# Swapping side chains on a minibinder for NADH-quinone oxidoreductase

The target is a bacterial NADH-quinone oxidoreductase, or possibly one domain of it. Its site spans helices, strands and loops, mixing greasy side chains with acidic and basic ones.

Target sequence: MGLSEPLARVAAEARARFGGALLAVETDRGELTLRVGSRDLLALLAWARGAGFPMLTDISGVDGLGLGWQPRFRVSYHLLSLEQGQRLRVQADTAEDAAGPSLPTVTGLWPLADWNEREVWDLMGIRFTEHPDLRRILLHEDYALGHPLRKDVPTRGIHDDNR

The binder has 69 residues and two helices.

Starting binder: DDDRRRRAFRRRFLRRFRAARRRFRDHVDRASREAANFSKDEFRRILNRAQNRFMDQMERLHRAFRAFR

Folding the sequences together gives this model.
Amino acid sequence: MGLSEPLARVAAEARARFGGALLAVETDRGELTLRVGSRDLLALLAWARGAGFPMLTDISGVDGLGLGWQPRFRVSYHLLSLEQGQRLRVQADTAEDAAGPSLPTVTGLWPLADWNEREVWDLMGIRFTEHPDLRRILLHEDYALGHPLRKDVPTRGIHDDNR
Amino acid sequence: DDDRRRRAFRRRFLRRFRAARRRFRDHVDRASREAANFSKDEFRRILNRAQNRFMDQMERLHRAFRAFR
């Protein structure tokens, strides 16, 4: 029915901070969804990570063709609070480029997101682009993932070596 | 030939990645349903343990991927 009090505060703070950048704020069965466009995705996710949702549990692509979505594709990012087990969903509308749907990579926030992004690309054809400014944001936020600090995967990706 | 071998490896890798993530999500879901049985510190430790297990599994998969080529 309604949101838990912690999630209601998160929704209120998101509205205050992101205002018109939020395309929707939705509640379903106690789950909060914040929807944004591709340009605002990284800022929203960085904020959500610092607002108590440091754990990314899943990234999934959604094809809205049967629903008439414009843009057609969205990507859902499922976040989890370590303090209370609260769940937050962030949903991003893809950008529509000449090469197809795209979003910025979130690997700067969660390095292991690289594998999930490759899965989404494989299943949906949604490309995840590098964002050079993200490095300045991430330097002090490395702790949440157990910090192997193993960032030795090449930026070109795993399948690029034959080019 | 090499392309077929690479595509087969990639599909097996993704299947194992999905299985590891499903196990992580199932562990988190179970802990969340039983959260009333735990103190805040216990609950945090359970979630951190689930995350560490997932990270260990992913590190193993990552090493296998690099060793493949």
């Amino acid at each position: 029915m309604g949101l838990s009090e912690p999630l209601a505060r998160v929704a209120a703070e998101a509205r205050a901070r992101f205002g018109g950048a939020l395309l929707a704020v939705e509640t379903d069965r106690g789950e909060l969804t914040l929807r944004v466009g591709s340009r605002d995705l990284l800022a929203l996710l960085a904020w959500a990570r610092g607002a108590g949702f440091p754990m990314l549990t899943d990234i999934s692509g959604v094809d809205g063709l049967g629903l008439g979505w414009q843009p057609r594709f969205r990507v859902s990012y499922h976040l989890l609070s370590l303090e209370q087990g609260q769940r937050l969903r962030v949903q991003a509308d893809t950008a529509e480029d000449a090469a197809g749907p795209s979003l910025p990579t979130v690997t700067g926030l969660w390095p292991l997101a690289d594998w999930n992004e490759r899965e989404v690309w494989d299943l949906m054809g949604i490309r995840f682009t590098e964002h050079p400014d993200l490095r300045r944001i991430l330097l002090h936020e490395d702790y949440a993932l157990g910090h192997p600090l193993r960032k030795d995967v090449p930026t070109r990706g795993i399948h690029d070596d034959n080019r | 030939d090499d392309d077929r071998r690479r595509r087969a490896f990639r599909r097996r890798f993704l299947r194992r990645f999905r299985a590891a993530r499903r196990r992580f999500r199932d562990h988190v879901d179970r802990a969340s349903r039983e959260a009333a049985n735990f103190s805040k510190d216990e609950f945090r430790r359970i979630l951190n343990r689930a995350q560490n297990r997932f990270m260990d599994q992913m590190e193993r998969l990552h090493r296998a991927f690099r060793a493949f080529r």

Every structure and binding effect described here is a computed prediction rather than a measurement. Each mutant carries swaps in the binder and is compared with the current lead, the best design up to that point.

## 1. R6S+L14N+Q51R

What do R6S+L14N+Q51R do to the starting design?

Result: The mutant is expected to be a weaker binder. In the lead, Q51 on helix 2 rests against target M55, while R6 and L14 only graze the target. The mutant cannot be placed reliably. A new charge beside methionine may be unwelcome, but any of the swaps could be responsible.

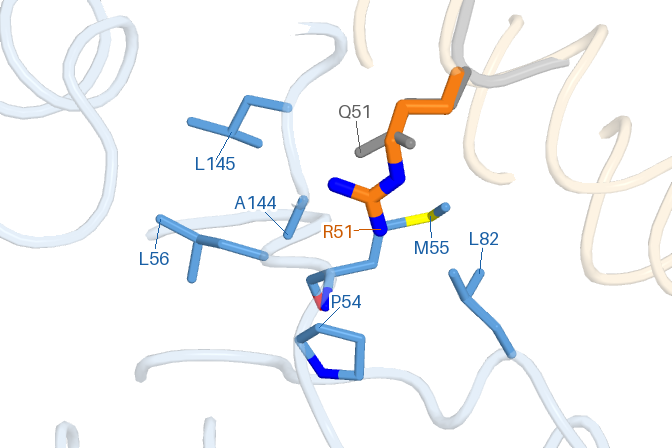
Q51R, overlaid on the earlier pose near target M55 and L82, with the old side chain gray, the new one orange and target residues blue. In every panel, a dashed line is a polar contact in that particular model; the text follows the consensus of the predictions, so the two can differ.

## 2. R25T

Does shortening an arginine on helix 1 with R25T matter?

Result: Predicted binding stays about the same, and the lead is kept. R25 lies against target D58. Threonine is shorter and uncharged, so this arginine may be dispensable, though the mutant's pose is too uncertain to show what replaces the contact.

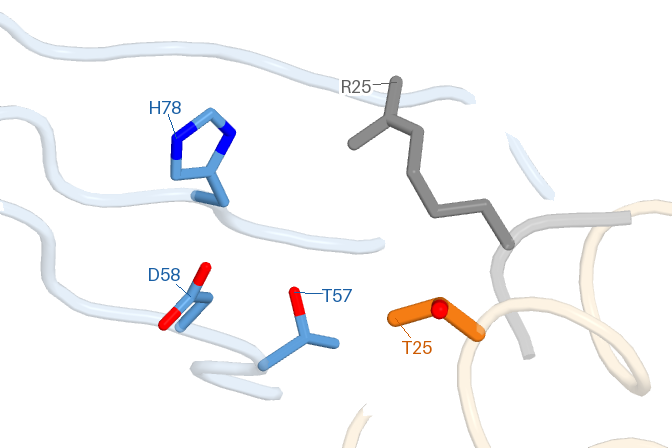
R25T beside target T57, D58 and H78.

## 3. V28I+L47S+H62I

How does the binder fare with V28I+L47S+H62I?

Result: A weaker binder is expected. The lead's V28 and L47 meet target L80, L47 also reaches target L82, and H62 leans on target W115. No dependable pose emerges for the mutant. Small, polar serine would cover the leucines poorly, which is one plausible cause.

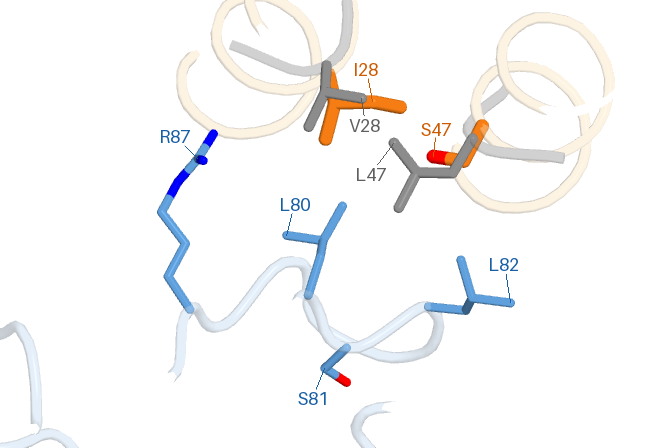
L47S and V28I, overlaid on the earlier pose near target L80 and L82.

## 4. R10D+E59D+H62L

What follows from R10D+E59D+H62L?

Result: This combination is expected to bind more weakly. In the lead, R10 forms a salt bridge with target D122, H62 touches target W115, and E59 has no lasting partner. Aspartate at 10 could set acid against acid, but the mutant's placement is unresolved and the other swaps may contribute.

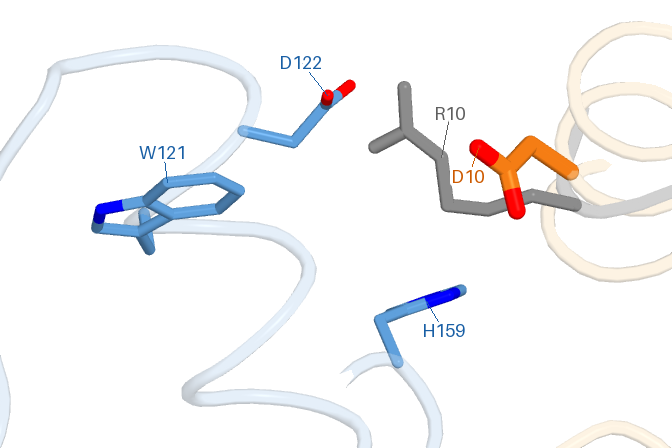
R10D, overlaid on the earlier pose near target W121 and D122.

## 5. S32V

What happens when S32V replaces a serine on helix 1?

Result: The mutant is expected to be a stronger binder and becomes the current lead. S32 only brushes target G85 and R87, whereas V32 settles against G85. Glycine leaves its backbone exposed, and valine's compact, nonpolar branch probably covers it better.

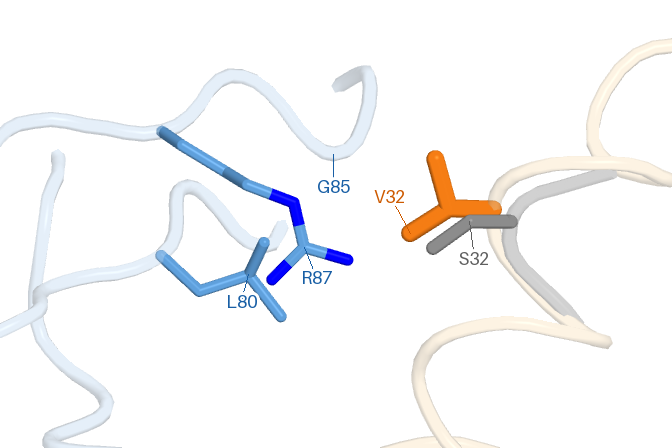
S32V near target L80, G85 and R87, with the old binder overlaid on the new pose.

## 6. F17Y+R18H+F43N

Where do F17Y+R18H+F43N take the design?

Result: They are expected to make it a weaker binder. Y17 hydrogen-bonds to target E119 and reaches L138, but gives up F17's contacts with target W115 and N116. H18 loses the arginine's salt bridge to target E119. F43 covered the target loop from L82 to G85, while N43 keeps only L82. The binder moves, and the new hydrogen bond apparently cannot repay these losses.

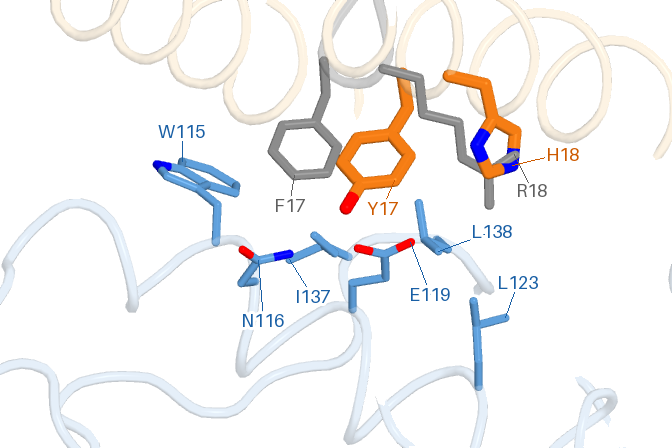
F17Y and R18H near target W115, N116, E119 and L138.

## 7. L47F

Is a ring on helix 2, through L47F, any different from leucine?

Result: Binding is expected to be essentially unchanged, so L47 stays. F47 keeps target M55 and L80 but lets go of L82. As the binder repositions, its F24 gains target L112, while its R18 and R25 lose their salt bridges. The gains and losses seem to cancel.

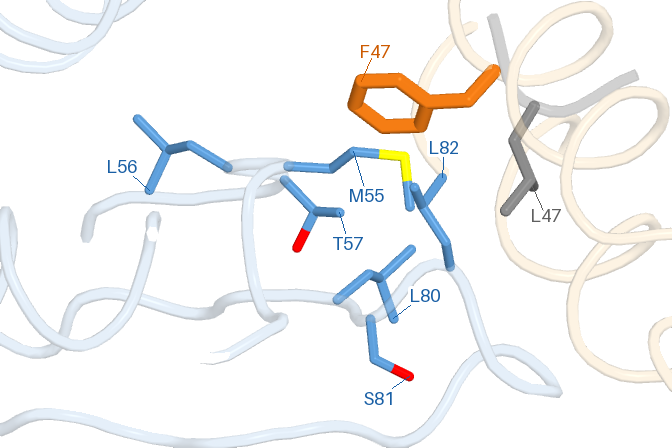
L47F among target M55, L80 and L82.

## 8. V32Q

How does glutamine compare with valine in V32Q?

Result: Glutamine is expected to give a weaker binder. Q32 still lies against target G85 and adds hydrogen bonds to its backbone and to target R87. However, the pose changes and binder F54 leaves target L112. Exposed hydrogen bonds compete with water, so they may be worth less than the lost packing.

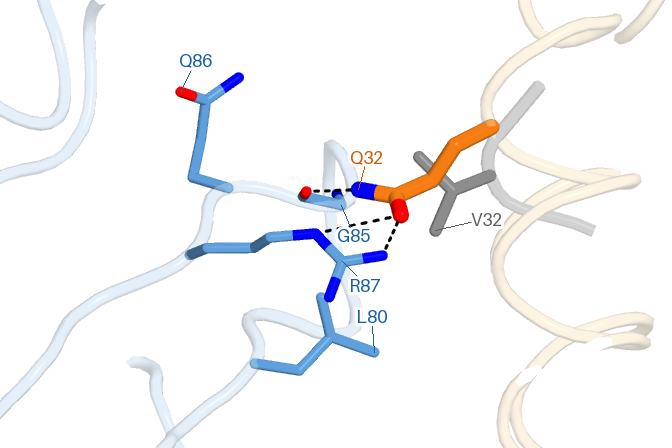
V32Q beside target G85 and R87.

## 9. R18I+F43T+Q51D

What is the effect of R18I+F43T+Q51D?

Result: A much weaker binder is expected, with no trustworthy pose. In the lead, R18 pairs with target E119, F43 covers the target's L82 to G85 loop, and Q51 meets target M55 and L112. The swaps remove a positive charge, shrink a ring and put an acid by greasy residues, and their costs cannot be separated.

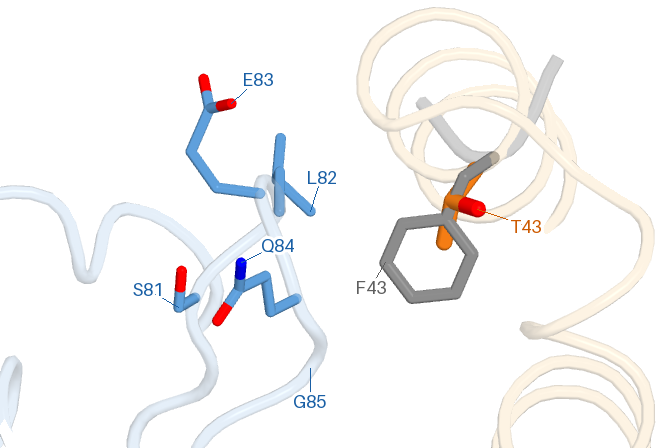
F43T, overlaid on the earlier pose beside the target loop from L82 to G85.

## 10. F65R

What does F65R do near the end of helix 2?

Result: The mutant is expected to bind more weakly. Like F65, R65 lies on target W115, but it brings a positive charge close to target R118. The binder shifts, breaking the salt bridges from its R21 to target D58 and its R44 to target E83. Repulsion is a likely cause.

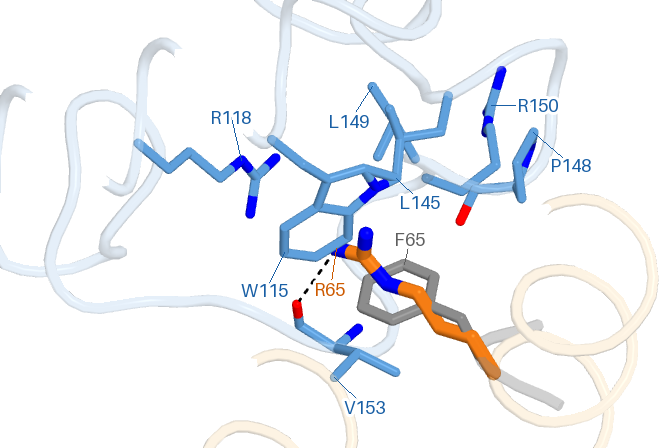
F65R near target W115 and R118, with the old binder overlaid on the new pose.

## 11. R4E+F13I+F17L

How does helix 1 respond to R4E+F13I+F17L?

Result: The expectation is a weaker binder. Binder F13 and F17 both rest on target W115, and F17 also meets target N116 and E119. In the altered pose, neither I13 nor L17 holds a steady contact, suggesting that greasiness without a ring's reach is insufficient. R4 only skimmed target R163, and E4 has no regular partner.

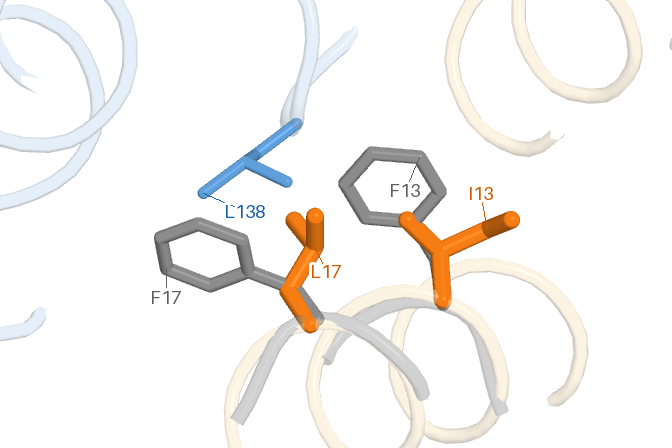
F17L and F13I with target L138, the old binder overlaid on the new pose.

## 12. F13W+F24L+L47A

What comes of resizing side chains with F13W+F24L+L47A?

Result: This mutant is expected to be a far weaker binder, and its placement is uncertain. The lead's F24 covers target M55 and T57, and its L47 covers target M55, L80 and L82. Shrinking both could leave a hollow, while W13 might crowd target W115, where F13 sits.

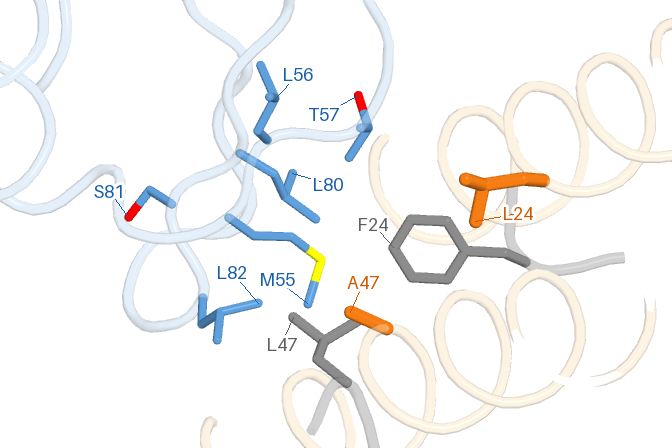
L47A and F24L near target M55, T57, L80 and L82.

## 13. F43W+N48M+M58Q

What do F43W+N48M+M58Q bring to helix 2?

Result: Much weaker binding is expected, without a reliable pose. The lead's F43 fits the target's L82 loop, N48 grazes target M55 and L82, and M58 lies on target L112 and W115. Tryptophan may be too bulky at 43, or glutamine too polar at 58.

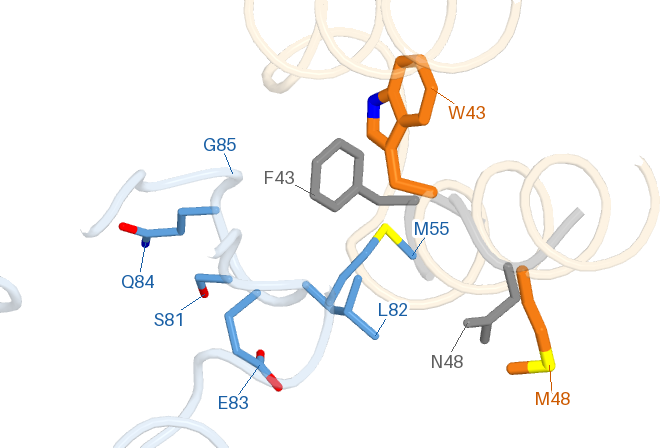
F43W and N48M, overlaid on the earlier pose near target M55 and the L82 to G85 loop.

## 14. K40H

Does K40H make a difference?

Result: The mutant is expected to bind about as well as the lead, which stays. K40 only skirts target E83, and H40 skirts target E83 and Q84 in a shifted pose. So light a contact probably offers little to gain or lose.

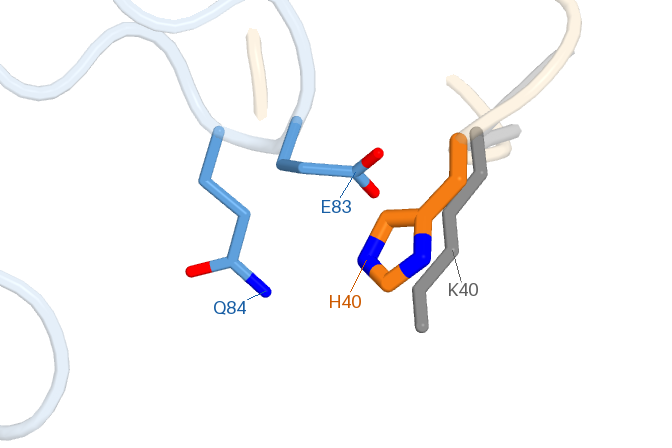
K40H near target E83 and Q84, with the old binder overlaid on the new pose.

## 15. R10F+R33A+M58L

How does the design change with R10F+R33A+M58L?

Result: It is expected to be a much stronger binder and becomes the current lead. R10 had no steady contact in the preceding lead, but F10 nestles against target W115, R118, W121 and D122. L58 keeps target L112 while releasing W115, and position 33 has no steady partner either way. In the new pose, binder R11 pairs with target D122, and binder L14 meets target W115 and R118. The ring looks like the main contributor, although no mutant tests it alone.

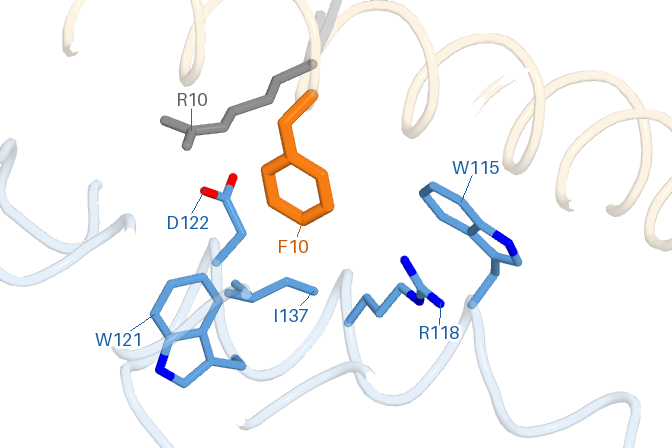
R10F among target W115, R118, W121 and D122, with the old binder overlaid on the new pose.

## 16. F13Y+F17Y+M55V

What is the outcome of F13Y+F17Y+M55V?

Result: A far weaker binder is expected. Both tyrosines keep target W115, Y13 adds target L138, and Y17 hydrogen-bonds to target N116. Binder V55 still meets target L112, as the methionine did. The losses lie elsewhere: F10 leaves target W115 and R118, and R11 loses target D122. The swaps may disturb the fit of these neighbors.

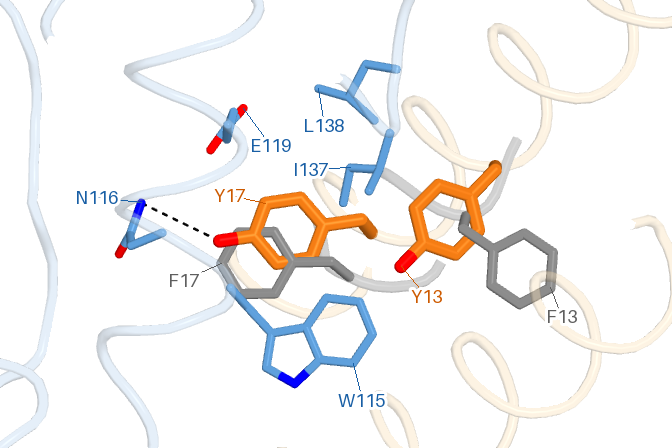
F17Y and F13Y near target W115, N116, E119 and L138.

## 17. F17Y+R21K+L47I

What happens with the chemically similar replacements F17Y+R21K+L47I?

Result: Together they are expected to weaken binding greatly. K21 preserves the salt bridges to target D58 and E119, and I47 preserves leucine's partners. Y17, however, hydrogen-bonds to target E119 and leaves W115 and N116. The binder moves, and F10 loses target W115, R118 and D122. Tyrosine at 17 is a recurring suspect, though never tested alone.

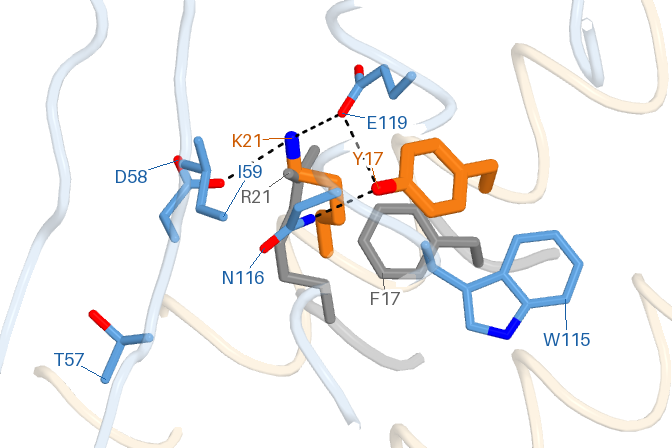
R21K and F17Y near target D58, W115, N116 and E119.

## 18. D3E+R21M+R44E

How do D3E+R21M+R44E play out?

Result: The mutant is expected to be a much weaker binder. M21 cannot form R21's salt bridges to target D58 and E119. E44 keeps target L82 but loses the bridge to E83, while position 3 has no steady contact before or after. F10 also slips off target R118 and D122. The lost charge pairs probably helped hold the pose.

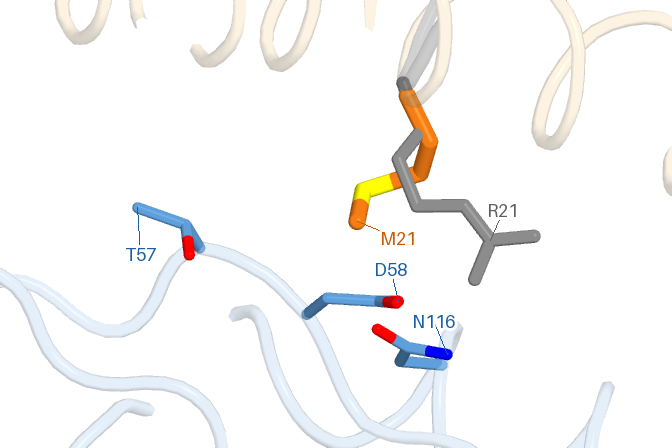
R21M near target T57, D58 and N116, with the old binder overlaid on the new pose.

## 19. L61W+H62R+F65V

What do L61W+H62R+F65V change at the end of helix 2?

Result: Weaker binding is expected. W61 and V65 both stay on target W115, and R62 turns histidine's glancing contact with target D114 into a salt bridge. Elsewhere, binder L58 gains target W115, but F10 loses target D122, F43 loses target Q84 and F54 loses target L112. These scattered losses may outweigh the gains, though the contacts give no clear cause.

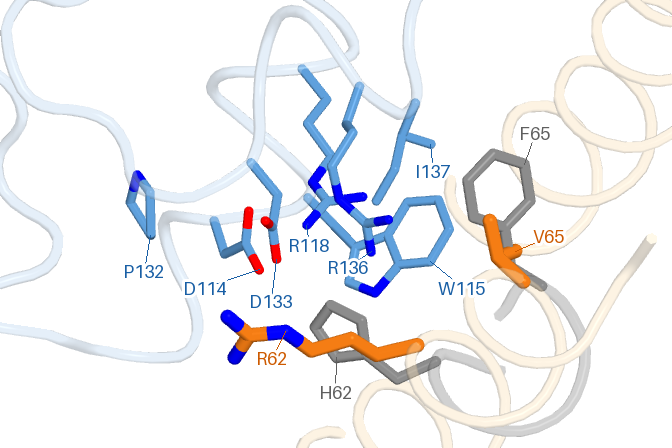
H62R and F65V near target D114, W115 and R118.

## The resulting design

The best design is mutant 15, carrying R10F+S32V+R33A+M58L. It is expected to be a much stronger binder than the start, and its interface is modelled with confidence.

Final binder: DDDRRRRAFFRRFLRRFRAARRRFRDHVDRAVAEAANFSKDEFRRILNRAQNRFMDQLERLHRAFRAFR

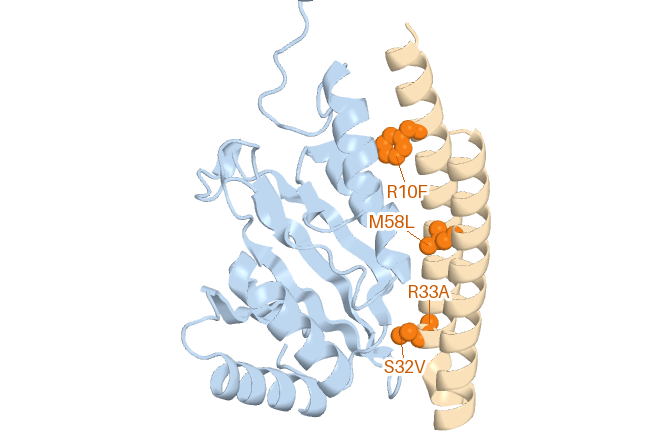
The final complex, with the target pale blue, the binder pale orange and side chains that differ from the start as orange spheres.

## What this target wants

The predictions favor nonpolar cover around target W115, supplied by binder F10, F13, L14, F17, L61 and F65. Nearby, binder F54, M55 and L58 cover target L112. A second patch, target M55, L80 and the L82 to G85 loop, suits binder F24, F43 and L47, with phenylalanine tolerated at 47. Position 32 does better with compact valine than with serine or glutamine.

Positive side chains are favored opposite the target's acids: binder R21 by D58 and E119, R11 by D122, and R44 by E83. Binder positions 25 and 40 appear more forgiving.

The predictions argue against a positive charge at binder position 65, near target R118. Less certainly, since these swaps came in groups, they disfavor tyrosine at 17, smaller side chains on either nonpolar patch, and removing the positive charges at 21 and 44. A new hydrogen bond or salt bridge is not expected to help if packing is lost elsewhere.